# Designing a minibinder for a small secreted protein

The target is a small secreted protein from leotiomyceta.

Target sequence: MQFTTSILALAGVFAMTASAAPAASLNPEIIARANSKLNQYTNADCLDNQGNNVPSYHASPPARKCYNIDSTTVSFYFGLGPLSQTWAYAEAGCGGLSVNLGGNGGCQAVEANFSDRFGTIRSVMMD

Starting binder sequence: DDLFRLNYGFFRDPRDRRLLERSRDELRRMDVPEEQKEKMFLLLQNFVHNARFFDPDRAERIMRRLLRKLGLDTPELSRFFAEFVRKFRRLQ

The predicted pose of the binder on its target:
Amino acid sequence: MQFTTSILALAGVFAMTASAAPAASLNPEIIARANSKLNQYTNADCLDNQGNNVPSYHASPPARKCYNIDSTTVSFYFGLGPLSQTWAYAEAGCGGLSVNLGGNGGCQAVEANFSDRFGTIRSVMMD
Amino acid sequence: DDLFRLNYGFFRDPRDRRLLERSRDELRRMDVPEEQKEKMFLLLQNFVHNARFFDPDRAERIMRRLLRKLGLDTPELSRFFAEFVRKFRRLQ
């Protein structure tokens, strides 16, 4: 143990940002956050028709790119990764009424009752 | 009541938030059914979202179609919406 003996000064940890970080300061958040996810499923609760967690479509959406929800999709999983929020839209191409699904990911049914005016989720965009 | 406070995430620009708040207050004072006020405020929020994330012309087209679909295309509410759009565009 030389933890105490080194001047640890480094009580920071090593740079794991690839770039060479520090002075001392610092430590990086080395663990990269997972990529965004948008996984679509043909049954409820983010399951396929056999009851397995196997998506029929998957993507890692970049910010502000619109993704249509396929007509066979009954539920989708969204995970934000480095992004901060997900918007759902009542029409394809991110058209129509919109609702913010927030900054927490999770499994979302396309037939969600956000209001009696919204109907079915037809597209999403993460930002 | 929930419709009057929806979608905090729509309000990235404080000027947009202030415009929406003033318009909500005007809308609350209008002599129209409460259900129509709630729907109208939802549409104003959706206009701002669409205008910022896409563009104002597209936003106006989508929201005018929704006004007709939701039965909010009365002369009074249509004028209110048109004035809101003009105020929003002046902030740009």
């Amino acid at each position: 143990m030389q933890f105490t003996t080194s001047i640890l000064a480094l009580a920071g940890v090593f740079a794991m940002t690839a770039s060479a970080a520090p002075a001392a300061s610092l430590n990086p958040e080395i663990i990269a956050r997972a990529n965004s996810k948008l996984n679509q499923y043909t049954n409820a609760d983010c399951l396929d028709n056999q009851g397995n967690n196997v998506p029929s479509y998957h993507a890692s959406p970049p910010a502000r790119k619109c993704y249509n929800i396929d007509s066979t999709t009954v539920s989708f999983y969204f995970g934000l990764g480095p992004l901060s929020q997900t918007w759902a839209y009542a029409e394809a191409g991110c058209g129509g009424l919109s609702v913010n699904l927030g900054g927490n990911g999770g499994c979302q049914a396309v037939e969600a009752n956000f209001s009696d005016r919204f109907g079915t989720i037809r597209s999403v965009m993460m930002d | 009541d929930d419709l009057f406070r929806l979608n905090y995430g729509f309000f990235r620009d404080p000027r947009d938030r202030r415009l929406l708040e003033r318009s909500r207050d005007e809308l609350r004072r209008m002599d129209v059914p409460e259900e129509q006020k709630e729907k109208m405020f939802l549409l104003l929020q959706n206009f701002v979202h669409n205008a910022r994330f896409f563009d104002p012309d597209r936003a106006e087209r989508i929201m005018r179609r929704l006004l007709r679909k939701l039965g909010l295309d009365t002369p009074e509410l249509s004028r209110f919406f048109a004035e809101f759009v003009r105020k929003f565009r002046r902030l740009q």

The structures here are predicted, and every binding outcome is computed from them rather than measured.

## Around the target's strands

Should N46P be a priority when choosing which binders to make?

Result: No, predicted binding falls. In the binder's second helix, N46 hydrogen-bonds to target S98, including its backbone. Proline cannot donate those bonds and tends to distort helices, which may explain why the mutant has no reliable pose. The starting design remains the incumbent, the best so far.

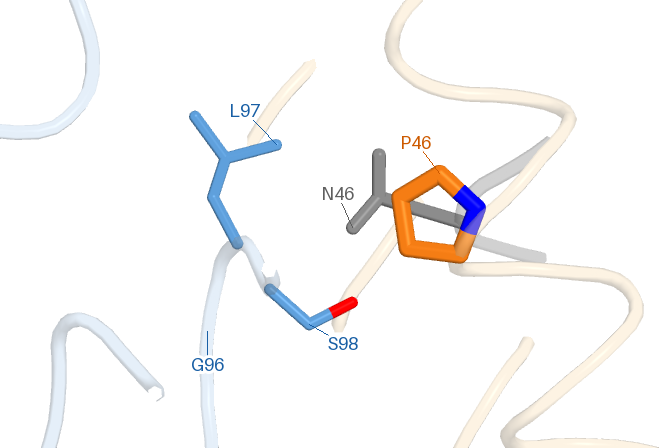
N46P overlaid on the earlier pose, with the old side chain gray, the new one orange, and target G96, L97 and S98 blue. The close-ups each come from a single predicted structure, whose polar contacts are dashed; the discussion ignores those that don't recur across predictions.

Would F10A with K69R bind any differently from the incumbent?

Result: Yes, much more strongly, by prediction. Binder loop residue A10 keeps phenylalanine's contact with target W87 and adds target N100. In the third helix, R69 forms a salt bridge with target E91, where lysine had no lasting partner, and binder F54 also gains target M125. Either substitution could drive the improvement, and both carry forward.

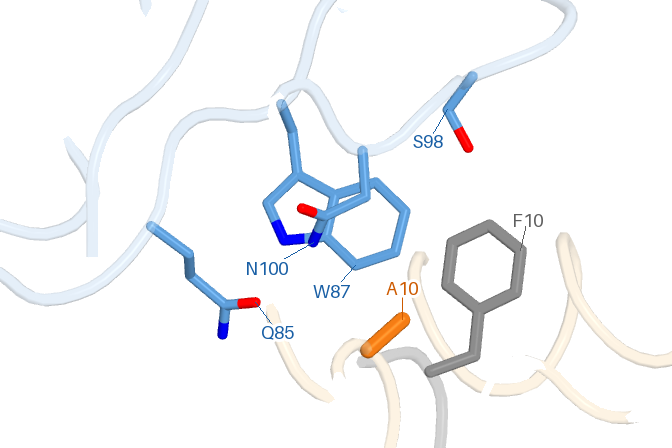
F10A beside target Q85, W87, S98 and N100.

Plainly, does N46D with R69E help or harm binding?

Result: It harms predicted binding, so the incumbent stays. Binder D46 gains a salt bridge with target R117 but loses the bond to the target's S98 backbone. Binder E69 replaces attraction to target E91 with likely repulsion, while binder L42 and I62 lose their packing against the target. The new bridge apparently cannot cover these losses.

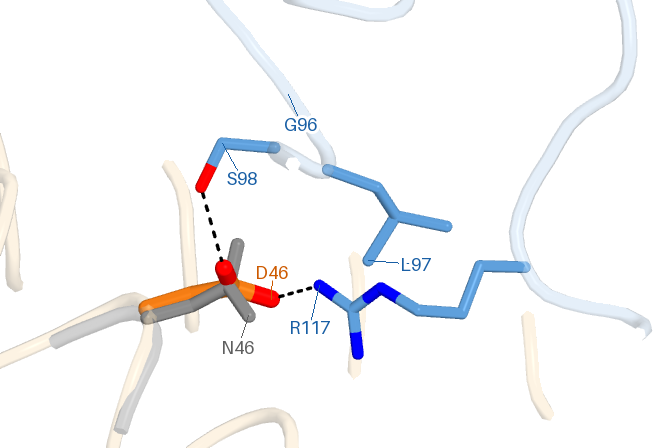
N46D with target G96, L97, S98 and R117.

Is N7D worth prioritizing?

Result: No, expected binding falls. Asparagine and aspartate at this binder loop position both just graze target N100. The contacts do not explain the loss, and N7 stays.

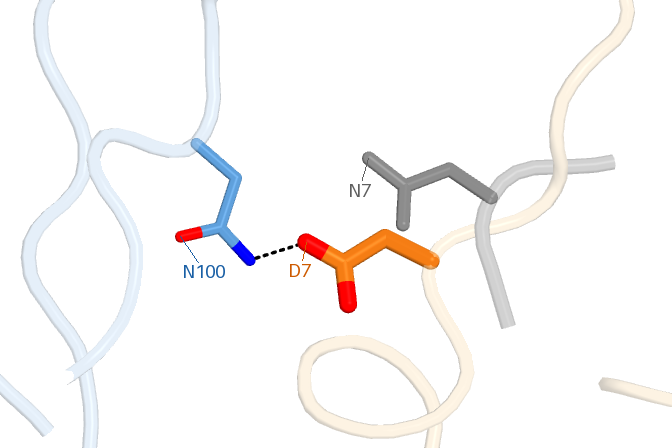
N7D next to target N100.

## The second helix and the early loop

Would D1G with F54E change how the binder holds the target?

Result: Yes, the predicted hold is far weaker, and both are dropped. Binder loop residue D1 has no consistent contact, whereas F54, in the second helix, rests against target C94 and M125. The mutant cannot be placed with confidence. A charge against that nonpolar patch is the likelier culprit, though neither substitution is tested alone.

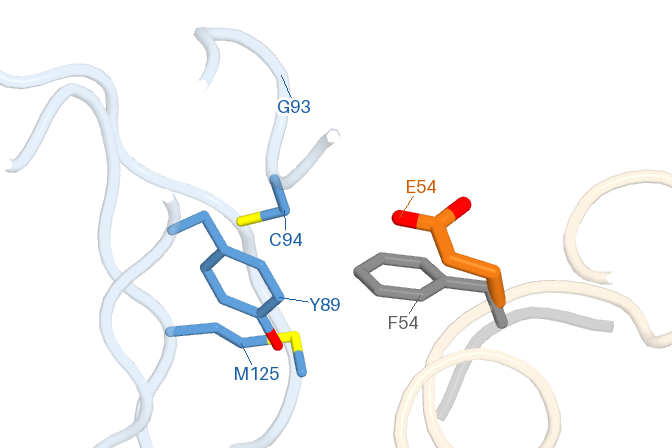
F54E overlaid on the earlier pose, near target Y89, G93, C94 and M125.

Does L43E with F53Q help or hurt?

Result: It hurts modelled binding badly, leaving the incumbent in place. On the binder's second helix, L43 brushes target L97, and F53 lies against target R64, M125 and D127. Both substitutions trade hydrophobic side chains for polar ones, and either could account for the lack of a convincing pose.

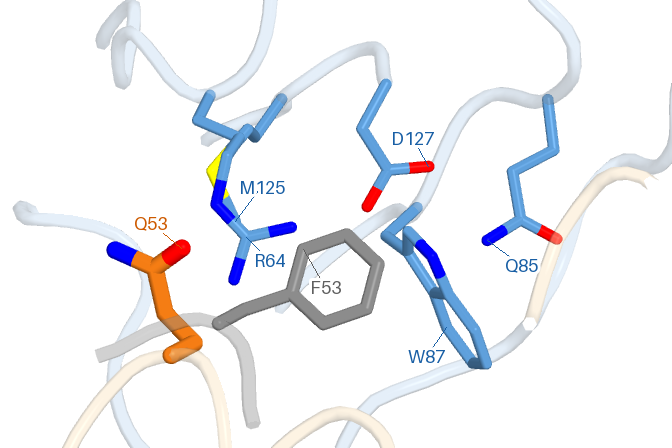
F53Q among target R64, W87, M125 and D127.

Should L43V move up the queue?

Result: No, predicted binding drops sharply, so L43 stays. The light touch on target L97 gives way to an uncertain pose, even though valine is also hydrophobic. Together with the previous mutant, this suggests that leucine's particular shape matters, perhaps by supporting the binder's own helix packing.

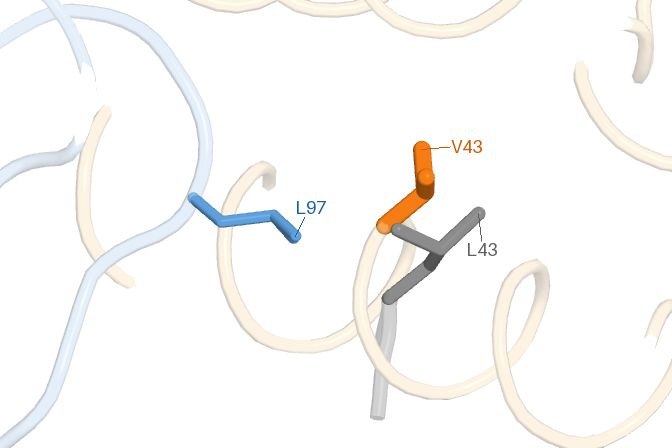
L43V beside target L97.

Would E38R make any difference to binding?

Result: Essentially none is predicted. E38, in the binder's second helix, has no stable target partner in this incumbent, and arginine only skims target D116. Such a peripheral position plausibly tolerates either charge. The incumbent keeps E38.

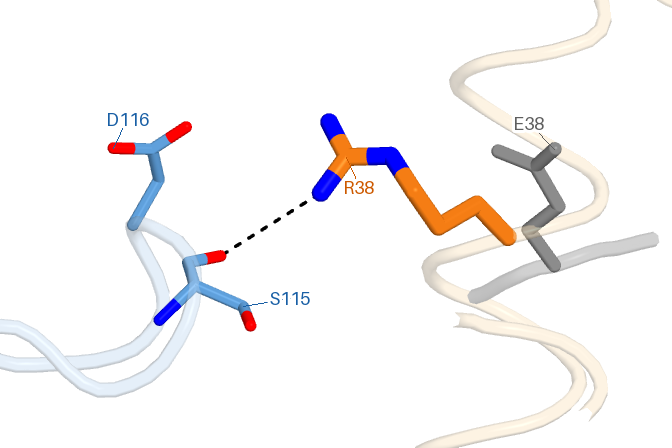
E38R near target S115 and D116.

Is F53D a help or a hindrance?

Result: A severe hindrance to computed binding, and F53 stays. Its ring covers target R64, M125 and D127, while the aspartate mutant finds no dependable pose. A short acidic side chain probably gives up that packing and may repel target D127. This time the loss belongs to position 53 alone.

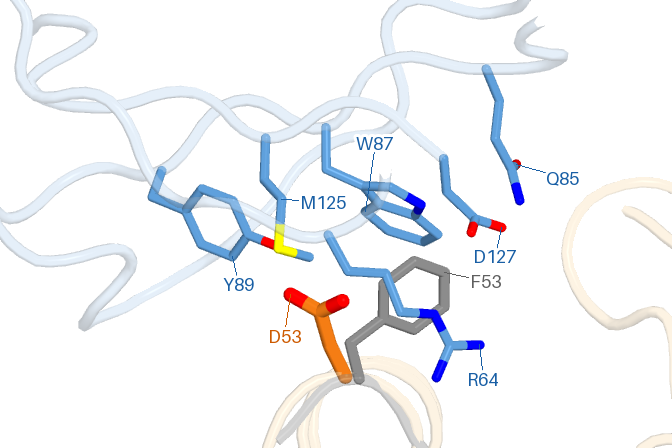
F53D overlaid on the earlier pose, facing target R64, W87, M125 and D127.

Does D2A with A10D deserve priority?

Result: No, predicted binding falls steeply, and neither is kept. In the binder's loop, D2 makes no persistent contact, but A10 nestles against target W87 and N100. The mutant's placement is unresolved. Both phenylalanine and alanine can pack there, so charge at position 10 is a reasonable suspect, although D2A may contribute.

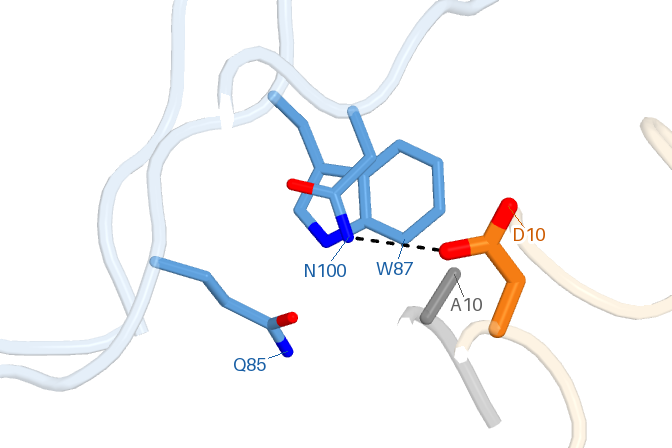
A10D with target Q85, W87 and N100.

Would R5V bind differently from the incumbent?

Result: Yes, far more weakly in the prediction, so R5 stays. This binder loop residue has no regular contact with the target, yet valine leaves the complex without a trustworthy arrangement. The contacts offer no explanation.

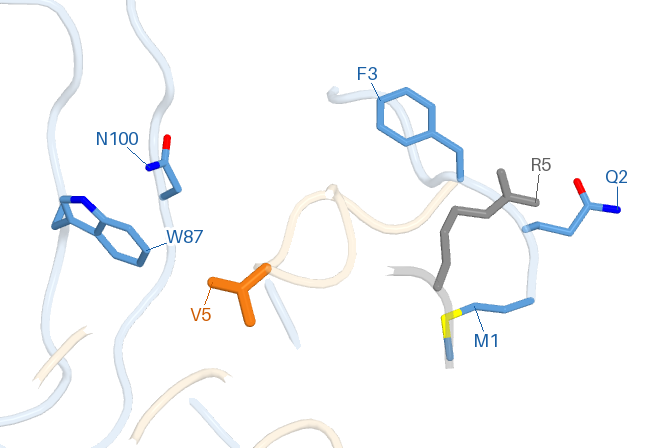
R5V overlaid on the earlier pose, with target M1, Q2, F3, W87 and N100.

## Along the target's glycine-rich loop

Does E35T with N50Q help or harm?

Result: It helps predicted binding, and both join the incumbent. On the binder's second helix, T35 gives up glutamate's faint contact with target R117. Binder N50 only grazes target C94 and S98, whereas Q50 hydrogen-bonds to the target backbone at C94 and G96. Binder N46 also gains a bond to that G96 backbone, as binder I62 loses its packing there. Glutamine's extra reach is an attractive explanation, but its effect is not isolated.

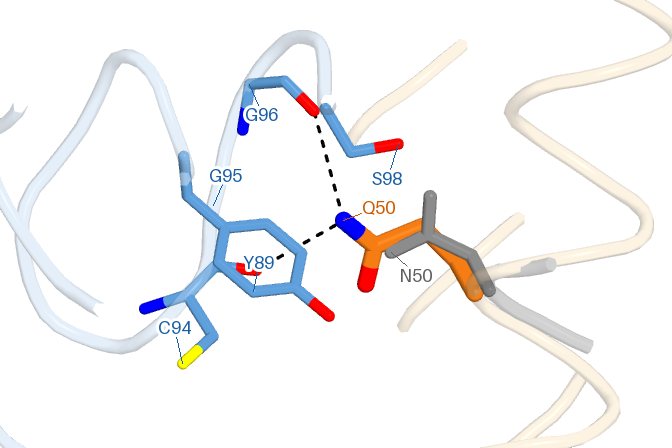
N50Q alongside target Y89, C94, G95, G96 and S98.

Should N46S be among the first binders made?

Result: Yes, predicted binding rises greatly, making this the new incumbent. Serine packs against target L97 and S98 and keeps the S98 backbone bond, while shedding asparagine's other hydrogen bonds. Binder L3 and E38 now reach target R117, and binder A10 regains target N100. In exchange, binder L42 loses target R117, binder Q50 its bond to target C94, and binder F54 target M125. The smaller side chain may let the whole interface settle into a better fit.

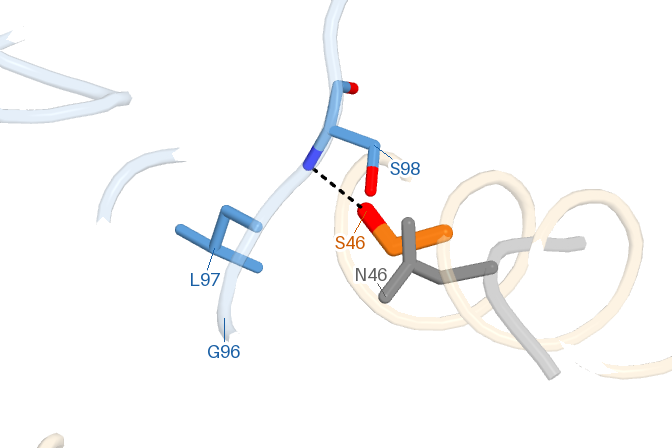
N46S against target G96, L97 and S98.

Would E38S with I62E alter binding?

Result: Yes, it is expected to be much weaker, and the incumbent stands. Binder E38 now has packing and a salt bridge with target R117, both of which serine forfeits. In the third helix, I62 lightly touches target G95 and G96, whereas E62 brings a negative charge close to target E91. Binder L43 and Q50 also lose packing against target L97 and Y89, respectively. Lost attraction and new repulsion could both contribute.

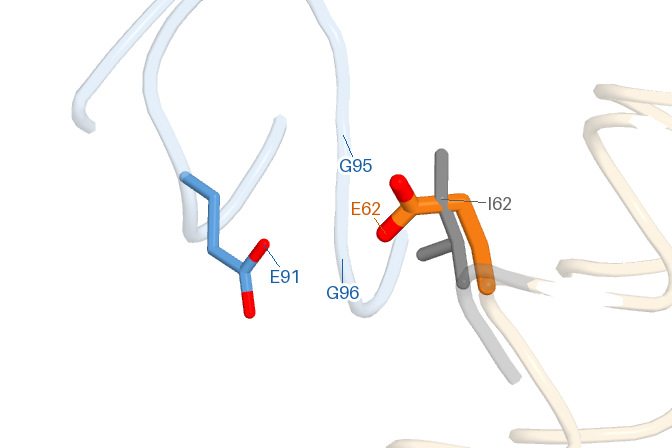
I62E near target E91, G95 and G96.

Put simply, is Q50V good or bad for binding?

Result: Very bad, according to the prediction, so Q50 stays. Glutamine leans on target Y89 and hydrogen-bonds to target S98 and the target's G96 backbone. The valine mutant has no well-defined pose. Valine lacks glutamine's reach and the amide it shares with asparagine, suggesting that this spot suits a long polar side chain.

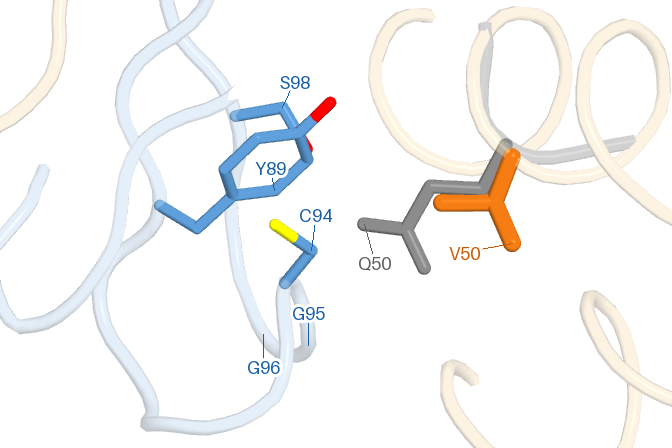
Q50V overlaid on the earlier pose, beside target Y89, C94, G96 and S98.

Is S46D with F53M a mutant to prioritize?

Result: No, computed binding falls a long way, and neither carries forward. Binder D46 hydrogen-bonds to target S98 and adds a salt bridge with target R117, while binder M53 keeps target M125 and D127 but loses target R64. The surrounding contact changes that came with N46S reverse, including the packing of binder L3 and E38 against target R117. Losing serine's compact fit, phenylalanine's ring or both may be responsible.

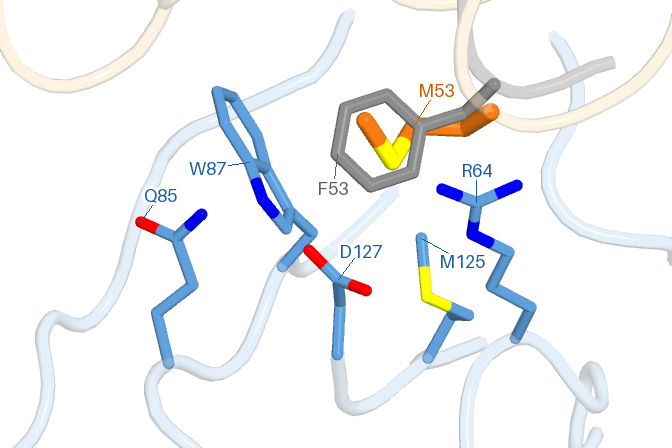
F53M among target R64, W87, M125 and D127.

## The interface as a whole

The best design is the incumbent established by N46S. It carries F10A, E35T, N46S, N50Q and K69R, has a confidently modelled interface, and is predicted to bind far better than the start.

Final binder sequence: DDLFRLNYGAFRDPRDRRLLERSRDELRRMDVPETQKEKMFLLLQSFVHQARFFDPDRAERIMRRLLRRLGLDTPELSRFFAEFVRKFRRLQ

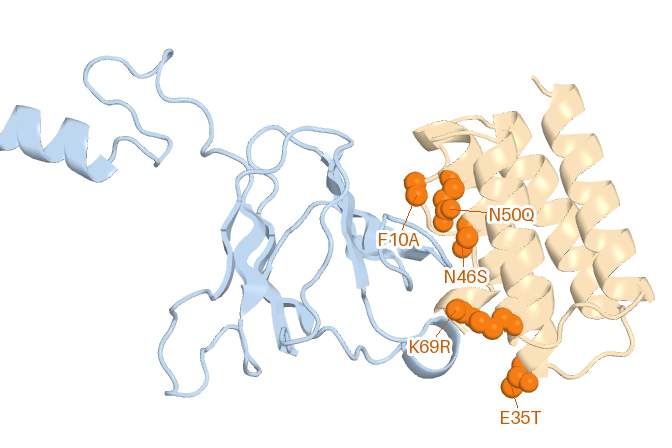
The final complex, with the target pale blue, the binder pale orange, and side chains that differ from the start as orange spheres.

The predictions favor a second helix that presents neutral hydrogen-bonding groups to target G96 and S98: a small serine at binder position 46 and a longer glutamine at 50. Hydrophobic residues flank them, with binder L42 and L43 on target L97, binder F53 across target R64, M125 and D127, and binder F54 on target Y89 and C94. Binder H49, never varied, meets target W87 and Y89.

Around that center, the favored design places a small nonpolar A10 against target W87 and pairs opposite charges: binder R65 and R69 with target E91, and binder E38 with target R117. Binder R58, also never varied, bonds to the target backbone at G93 and C94.

The predictions argue against proline at binder position 46, valine at 43 or 50, and aspartate at 53. On the less direct evidence of paired substitutions, they also discourage acidic residues at 10, 43, 46 and 54, or at 62 and 69 near target E91. They favor keeping binder R5 and N7 too, since a residue with little visible contact can still be costly to change.